Editing a minibinder against a phi13-family phage major tail protein

The target was a phage major tail protein of the phi13 family, or possibly one domain of it.

Target sequence: MPAADFTTMADLRTSLIRKALRYAIFAADTTADTVASPFDQAGILQALPAGYVPVGYTTTDGVTFSGDLSNSDVESGQSSSPTRSDVETDIQTAQWVPQETNEAAVALYENLPLSGADALPAIGSATWTWSRPLVPPTLYRRLLFIAEDLNKVTGQPLYIVRHFPSALRSGREDEQWTRTSEISRGVTYQAYVDETVGTDSVTWIDGPGWRDFAPEEDEGGGA

The starting design was a minibinder of 86 residues: SDEEADEGYRFYLRILMEQARSIKAKIEAGGLSEQERADLREQGENYKKALERTLAEMERRGTSSPELLEEYRRRIREIEEIIRGL

In silico complex, binder last:
């Protein structure tokens, strides 16, 4: 019994959970389509729909997903009262800090459109301007997070993809202007149920390195 | 470390190029409407801009290998060629 198979699988899962240093974040306004699957039937990563823009590189702290603990603490599920609602306590959030100041990072921080006539122009091409509205806007985004790891036996990439089809900014780092502190643009987005997709969060794992774990050829007749 | 940062930049390049090359596949499949072509052109420009900004940051920091910088430049030109097909 090769210990390498168990160790490889255990290490892979631990690596993906603890060290998501290889990742990308994409964002779109809700005029874009939701992602039904980032993979084809063979597990090959597919193009995202039009309107998903890369958010840019983040700090080495990566993306923090929270909220699973609240769902598991609420209660054992049953068909009892929906007004006590596990939905209200099953909150999913994603938090990150952009490494660079770019159009998407500022738009997500300032609650501005990502595309269209009201989107920020390219950096340096014109004055950036926006006004604080009298009523805080509700501007939902579609978010998609891709992390990569490698199958340590085969060297092939595998991916964890998470999609928040309807996410709303639920927090941002306070904006302080001091002589001693830099302005940070860290953001937190909360996932909400998207009526088209029917859930607030979808996660996939696939890729050629993932498919390499499938049952494979017979070993050919014993020792 | 500088090598770990370069691995991150290499992955970012790979993912964005996979997205850009999917546009090329759609061009080759044919049948794109005028609106679909416009949408794909904007999408490709967004990928190009993202890589150009990352390349500019890498050049400013000065810690990335010359081979990686040149690969970024080649891939950006590849996206330009893809966009021209739209």
């Amino acid at each position: 019994m090769p210990a390498a198979d168990f160790t490889t699988m255990a290490d892979l899962r631990t690596s993906l959970i603890r060290k998501a240093l290889r990742y990308a974040i994409f964002a779109a306004d809700t005029t874009a389509d939701t992602v039904a699957s980032p993979f084809d039937q063979a597990g090959i990563l597919q193009a995202l729909p039009a309107g998903y823009v890369p958010v840019g590189y983040t700090t080495t702290d990566g993306v923090t997903f929270s909220g699973d603990l609240s769902n598991s603490d609420v209660e054992s599920g049953q068909s009892s009262s929906p007004t006590r609602s596990d939905v209200e306590t099953d909150i999913q959030t994603a938090q990150w800090v952009p490494q660079e100041t770019n159009e998407a990072a500022v738009a997500l921080y300032e609650n501005l459109p990502l595309s269209g006539a009201d989107a920020l122009p390219a950096i340096g091409s014109a004055t950036w301007t926006w006004s604080r509205p009298l009523v805080p806007p509700t501007l939902y985004r579609r978010l998609l997070f891709i992390a990569e790891d490698l199958n340590k036996v085969t060297g092939q990439p595998l991916y964890i993809v998470r999609h928040f089809p309807s996410a709303l900014r639920s927090g941002r780092e306070d904006e302080q202007w001091t002589r001693t502190s830099e302005i940070s643009r860290g953001v937190t987005y909360q996932a909400y149920v998207d009526e088209t997709v029917g859930t607030d969060s979808v996660t996939w794992i696939d890729g050629p390195g993932w498919r390499d774990f499938a049952p494979e050829e017979d070993e050919g007749g014993g020792a | 470390s500088d090598e770990e940062a370069d691995e991150g930049y290499r992955f970012y390049l790979r993912i964005l190029m996979e997205q850009a090359r999917s546009i090329k596949a759609k061009i080759e499949a044919g049948g794109l409407s005028e609106q679909e072509r416009a949408d794909l052109r904007e999408q490709g420009e967004n990928y190009k801009k993202a890589l150009e900004r990352t390349l500019a940051e890498m050049e400013r920091r000065g810690t990335s290998s010359p081979e990686l910088l040149e690969e970024y430049r080649r891939r950006i030109r590849e996206i330009e060629e893809i966009i021209r097909g739209l």

The site combined a strand surface bearing the target's Tyr23, Ala24, Phe26, Pro54, Tyr57, Ile146 and Tyr159 with a loop running from Leu45 to Tyr52. Its charged residues included Arg22, Glu100 and Glu148. The binder met it with two helices. Nothing was measured experimentally; all structures and binding effects were computational predictions. Each trial made one edit to the best design so far, called the incumbent, and was judged against it.

Trial 1 changed glutamine 43 to leucine, in the second helix. The computed result was weaker binding to the target. Gln43 had hydrogen-bonded to the backbone of the target's Leu48 and rested against Ala50. Leucine cannot make that bond, which probably mattered beside a loop with exposed backbone. The variant had no reliable pose, so its own contacts were unknown.

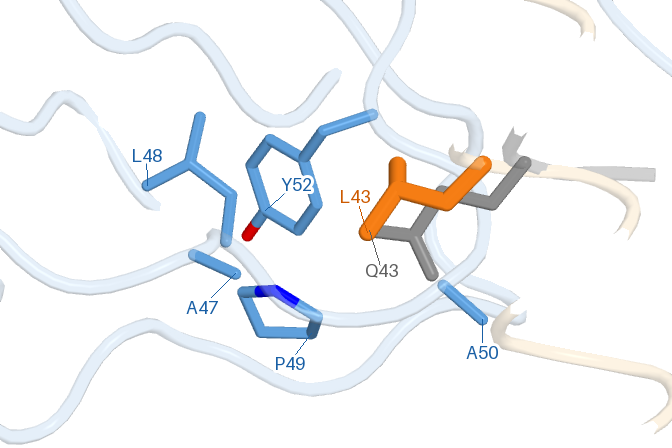
Glutamine 43 to leucine beside the target's Leu48, Pro49 and Ala50, with the old side chain gray, the new one orange and target residues blue. In every panel, a dashed line is a polar contact in that particular model; only those that persist from model to model count as bonds in the text.

Trial 2 changed phenylalanine 11 to tyrosine, in the first helix. Here the edit lowered predicted binding. Phe11 had lain against the target's Arg22, Tyr23, Glu148 and Tyr159, and the variant could not be placed with confidence. Tyrosine adds only a hydroxyl, so the tip of the ring may have lacked room or a suitable partner for it.

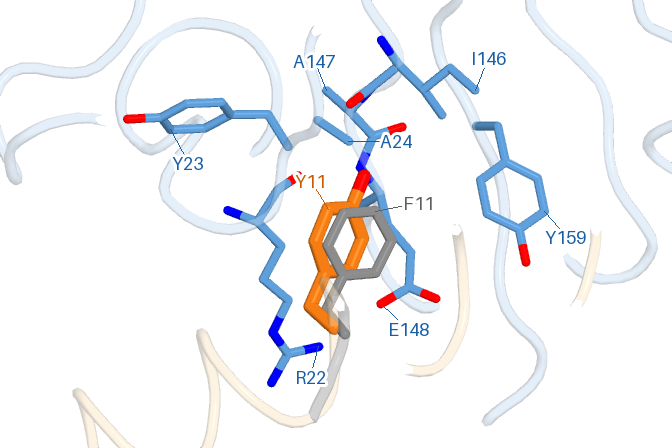
Phenylalanine 11 to tyrosine, overlaid on the earlier design's pose, with the target's Arg22, Tyr23, Glu148 and Tyr159.

In trial 3, when glutamate 18 to methionine was introduced in the first helix, the modelled complex was tighter. Glu18 had only grazed the target's Leu45 and Tyr159, whereas Met18 packed against Leu45 and Gln46. A flexible nonpolar chain plausibly suited this greasy spot better than a carboxylate, which prefers water. The binder's Phe11 also gained contact with the target's Ala24 and Ile146, while its Asn46 left Val53. This design became the incumbent.

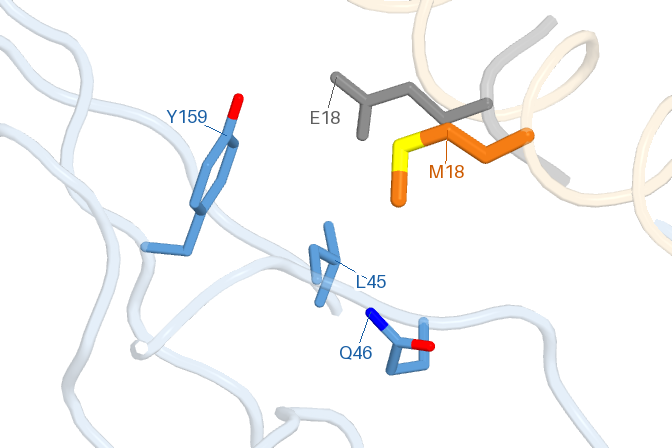
Glutamate 18 to methionine, with the target's Leu45, Gln46 and Tyr159.

Trial 4 changed glycine 8 to leucine, in the first helix. Computed binding was essentially unaltered. Gly8 had made a backbone hydrogen bond to the target's Tyr57, and Leu8 instead leaned on Arg22 and Tyr57. Nearby, the binder's Ile15 and Met18 gained contact with the target's Tyr159 as Phe11 lost it. There was room for a side chain, but gains and losses apparently cancelled, and the incumbent stayed.

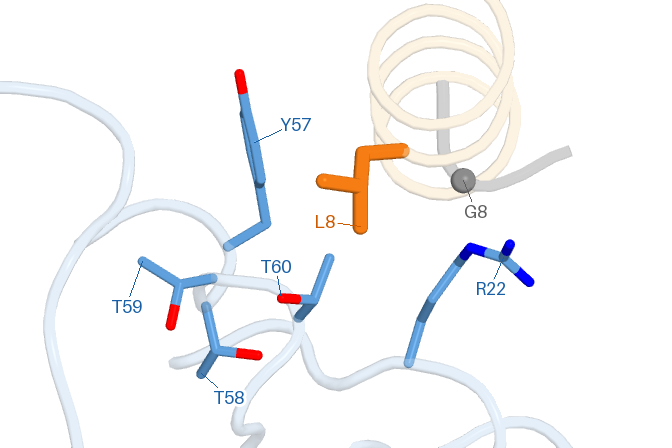
Glycine 8 to leucine, with the target's Arg22, Tyr57 and Thr59.

Trial 5 changed leucine 16 to aspartate, in the first helix. Here predicted binding fell sharply. Leu16 had sat on the target's Phe26 and Pro54, and no dependable pose emerged for the variant. Aspartate is shorter and charged, so it probably both gave up that packing and paid a price for leaving water to face two nonpolar rings.

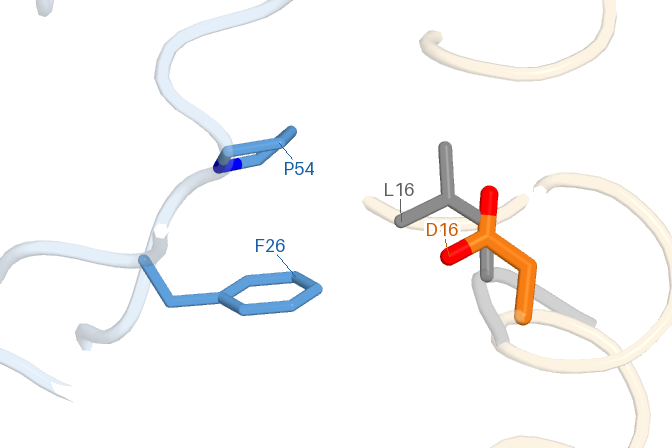
Leucine 16 to aspartate, with the target's Phe26 and Pro54.

In trial 6, when arginine 14 to valine was introduced in the first helix, the complex was predicted to be weaker. Arg14 had formed a salt bridge with the target's Glu148, while the short, uncharged Val14 made no consistent contact with the target. Losing the charge pair was the likeliest cause, though the binder's Phe11 and Arg53 each shed a contact too.

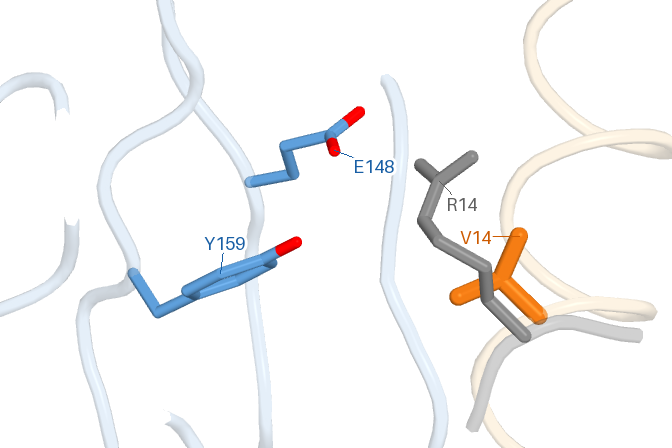
Arginine 14 to valine, with the target's Glu148 and Tyr159.

Trial 7 changed glycine 8 to aspartate. The computation gave tighter binding to the target. In place of glycine's backbone bond to the target's Tyr57, Asp8 packed against that residue and formed a salt bridge with Arg22. The surrounding contacts shifted just as they had with leucine, which had brought no gain. That comparison pointed to the charge pairing, more than the filling of space, as the benefit. The new incumbent carried Asp8 and Met18.

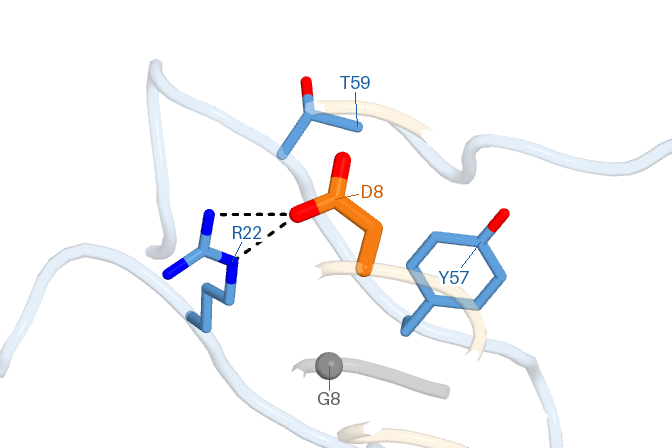
Glycine 8 to aspartate, with the target's Arg22, Tyr57 and Thr59.

Trial 8 changed phenylalanine 11 to arginine. Here the edit greatly lowered predicted binding. In this incumbent Phe11 touched the target's Arg22, Tyr23, Ala24 and Glu148, but the variant's placement was uncertain. Although arginine could in principle pair with Glu148, it removed the aromatic ring and would have put positive charge near Arg22. Either could have contributed.

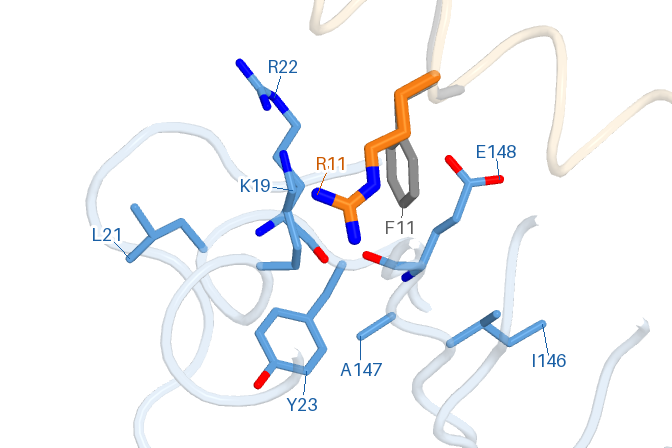
Phenylalanine 11 to arginine, overlaid on the earlier design's pose, with the target's Arg22, Tyr23 and Glu148.

In trial 9, when isoleucine 23 to valine was introduced in the first helix, the modelled complex was about as tight as before. Ile23 had no lasting target contact, and Val23 merely brushed the target's Ala47. The binder's Glu57 no longer lay near the like-charged Glu182 of the target, without evident benefit. One carbon seemed to matter little at this edge, and the edit was not kept.

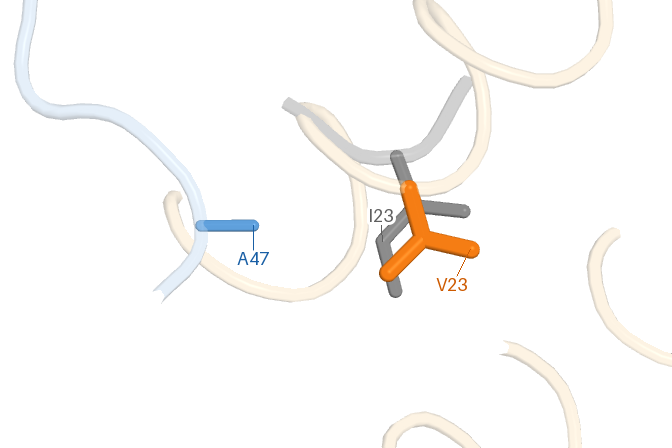
Isoleucine 23 to valine, with the target's Ala47.

Trial 10 changed leucine 16 to valine. Computed binding was much weaker. Leucine had rested on the target's Phe26 and Pro54, and with valine the complex could not be modelled confidently. Together with the aspartate result, this suggested that being nonpolar was not enough: the position seemed to need leucine's reach and shape. Valine also branches close to the backbone, which helices tolerate less well.

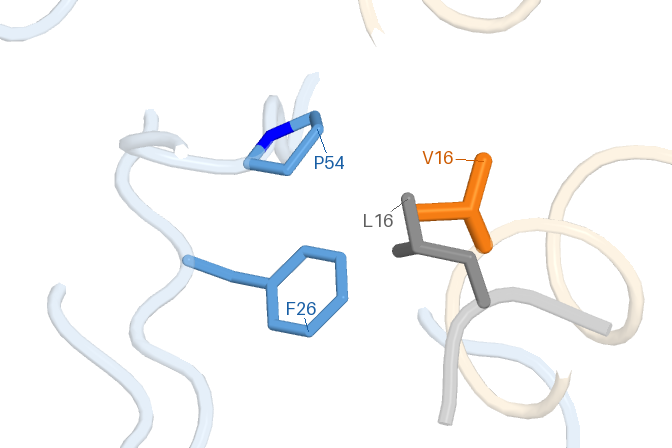
Leucine 16 to valine, with the target's Phe26 and Pro54.

Trial 11 again changed phenylalanine 11 to tyrosine, now with Asp8 and Met18 present. Here predicted binding dropped steeply. The ring had been lodged among the target's Arg22, Tyr23, Ala24 and Glu148, and once more the variant had no trustworthy pose. A loss in two backgrounds strengthened the inference that the hydroxyl fitted poorly.

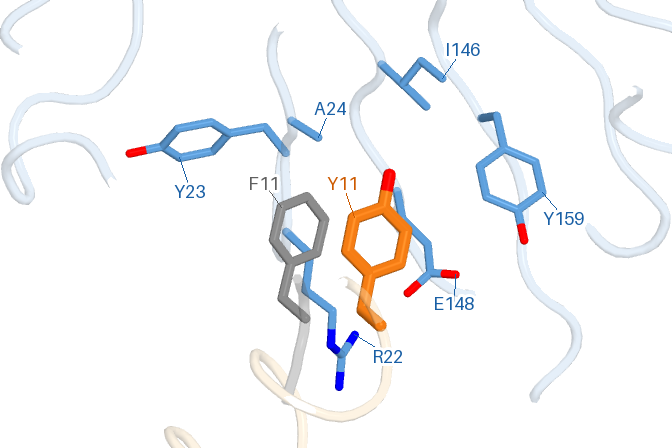
Phenylalanine 11 to tyrosine, with the target's Arg22, Tyr23, Ala24 and Glu148.

In trial 12, when glutamate 7 to tyrosine was introduced in the first helix, the predicted complex was far weaker. Glu7 had formed a salt bridge with the target's Arg22 in the starting design, but by now hardly touched it. The variant's pose was unresolved, and so slight a contact did not explain so large a loss. Charge attraction acts at a distance, and a bulky ring might crowd its neighbors, but both explanations were guesses.

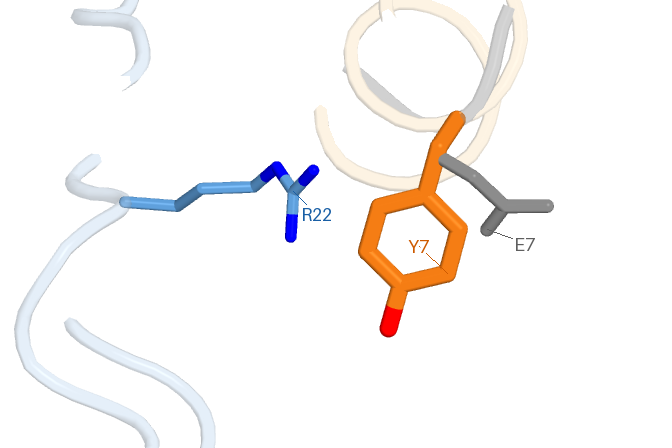
Glutamate 7 to tyrosine, overlaid on the earlier design's pose, with the target's Arg22.

Trial 13 changed phenylalanine 11 to tryptophan. The computed outcome was much tighter binding to the target. Trp11 kept the packing against the target's Arg22, Tyr23, Ala24 and Glu148, and added a hydrogen bond to Glu148. Tyrosine and arginine can donate hydrogen bonds too, so the advantage probably lay in geometry: a broad aromatic face with a ring NH in the right place. Along the helix, the binder's Gln19 gained packing on the target's Phe26, Gln46 and Ala47 but lost its bond to the Leu48 backbone, and the binder's Ile15 drew away from Ala24 and Phe26. Trp11 joined Asp8 and Met18 in the incumbent.

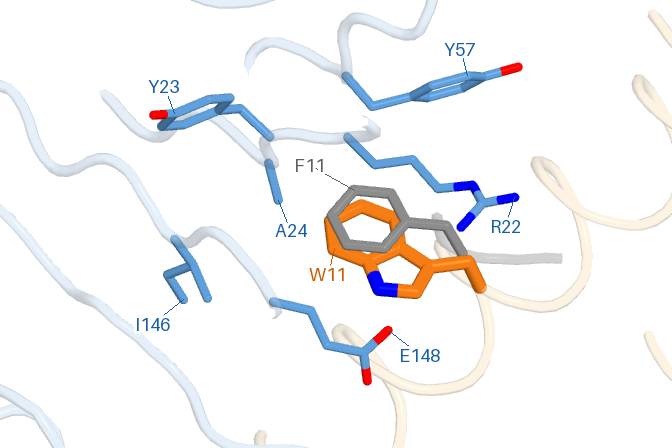
Phenylalanine 11 to tryptophan, with the target's Arg22, Tyr23, Ala24 and Glu148.

Trial 14 changed alanine 5 to arginine, near the start of the first helix. Here predicted binding held roughly steady. Ala5 had made no regular target contact, and Arg5 only skimmed the target's Tyr57 and Gln99, while the binder's Glu57 came near the like-charged Glu100 of the target. With no acidic partner, the new charge apparently added little, and the incumbent stood.

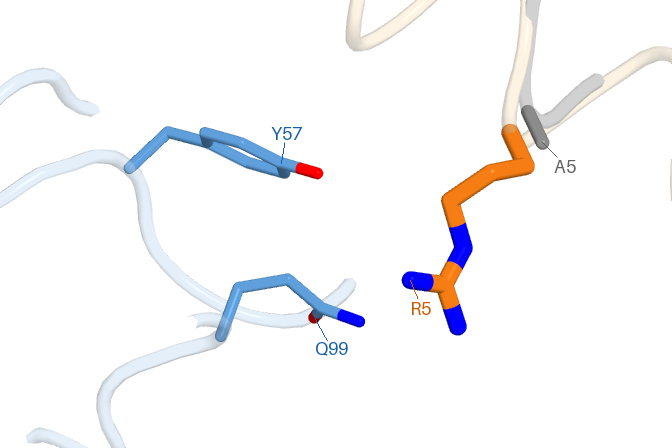
Alanine 5 to arginine, with the target's Tyr57 and Gln99.

In trial 15, when aspartate 39 to serine was introduced in the second helix, the modelled complex was much weaker. Asp39 had packed against the target's Ala50, which Ser39 scarcely reached. The binder's Gln19 lost its packing on the target's Phe26 and Gln46, though it regained its bond to Leu48, and the binder's Ile23 left Ala47. The small local change hardly accounted for the outcome; Asp39 may have helped seat both helices against the loop.

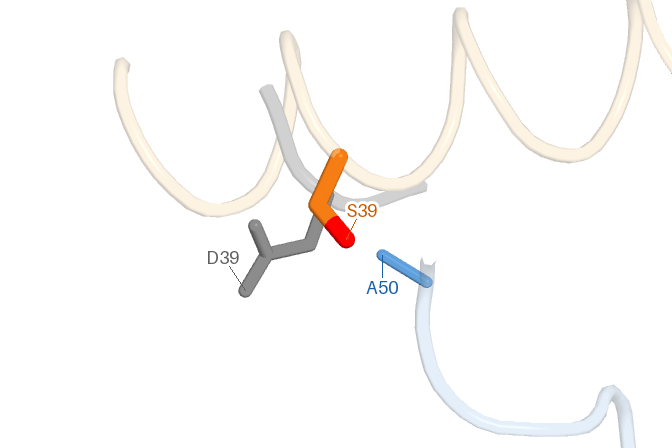
Aspartate 39 to serine, with the target's Ala50.

Trial 16 changed lysine 26 to phenylalanine, in the first helix. Computed binding was far weaker. Lys26 had hydrogen-bonded to the target's Gln46, whereas the new ring, unable to donate such a bond, made only glancing contact. The binder's Gln19, Ile23 and Glu42 also lost contacts with the target's Gln46, Ala47 and Gly51, respectively. The lysine's bond may therefore have supported a wider grip on the loop.

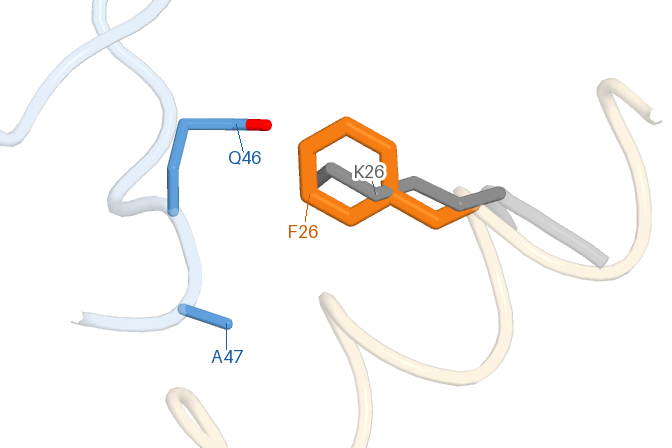
Lysine 26 to phenylalanine, with the target's Gln46 and Ala47.

The best design overall came from trial 13 and carried three edits: glycine 8 to aspartate, phenylalanine 11 to tryptophan and glutamate 18 to methionine. It was predicted to bind far better than the starting design, with a confidently modelled interface.

Final sequence: SDEEADEDYRWYLRILMMQARSIKAKIEAGGLSEQERADLREQGENYKKALERTLAEMERRGTSSPELLEEYRRRIREIEEIIRGL

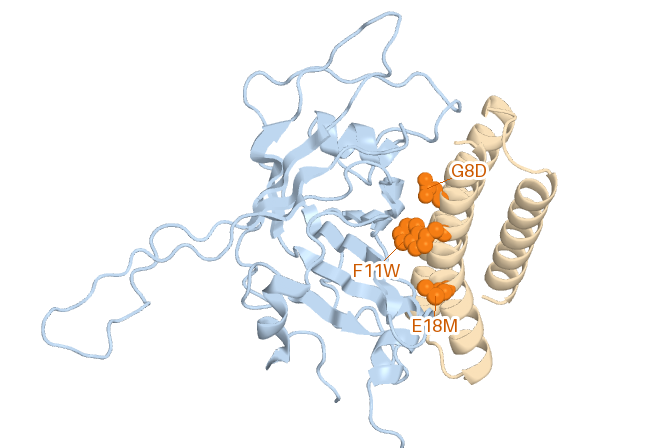
The whole final complex, with the target pale blue, the binder pale orange and the side chains that differ from the start as orange spheres.

Against the target's strand surface, the predictions favored close-fitting side chains on the binder's first helix: tryptophan at 11 to pack and bond to the target's Glu148, leucine at 16 on Phe26, and methionine at 18 on Leu45 and Tyr159. They favored complementary charges alongside, with aspartate at 8 facing the target's Arg22 and arginine at 14 facing Glu148, and they favored keeping the binder's Glu7. At the target's loop they favored the binder's polar Lys26, Asp39 and Gln43. The binder's Tyr9, Tyr12, Ile15, Gln19, Tyr47 and Arg53 also contributed contacts but were never varied, while the edits at positions 5 and 23 made little difference.

The changes to avoid, by these predictions, were tyrosine or arginine at binder position 11, a shorter or charged residue at 16, a bulky ring at 7, trimming the side chain at 39, and nonpolar replacements for the residues making salt bridges or hydrogen bonds at 14, 26 and 43.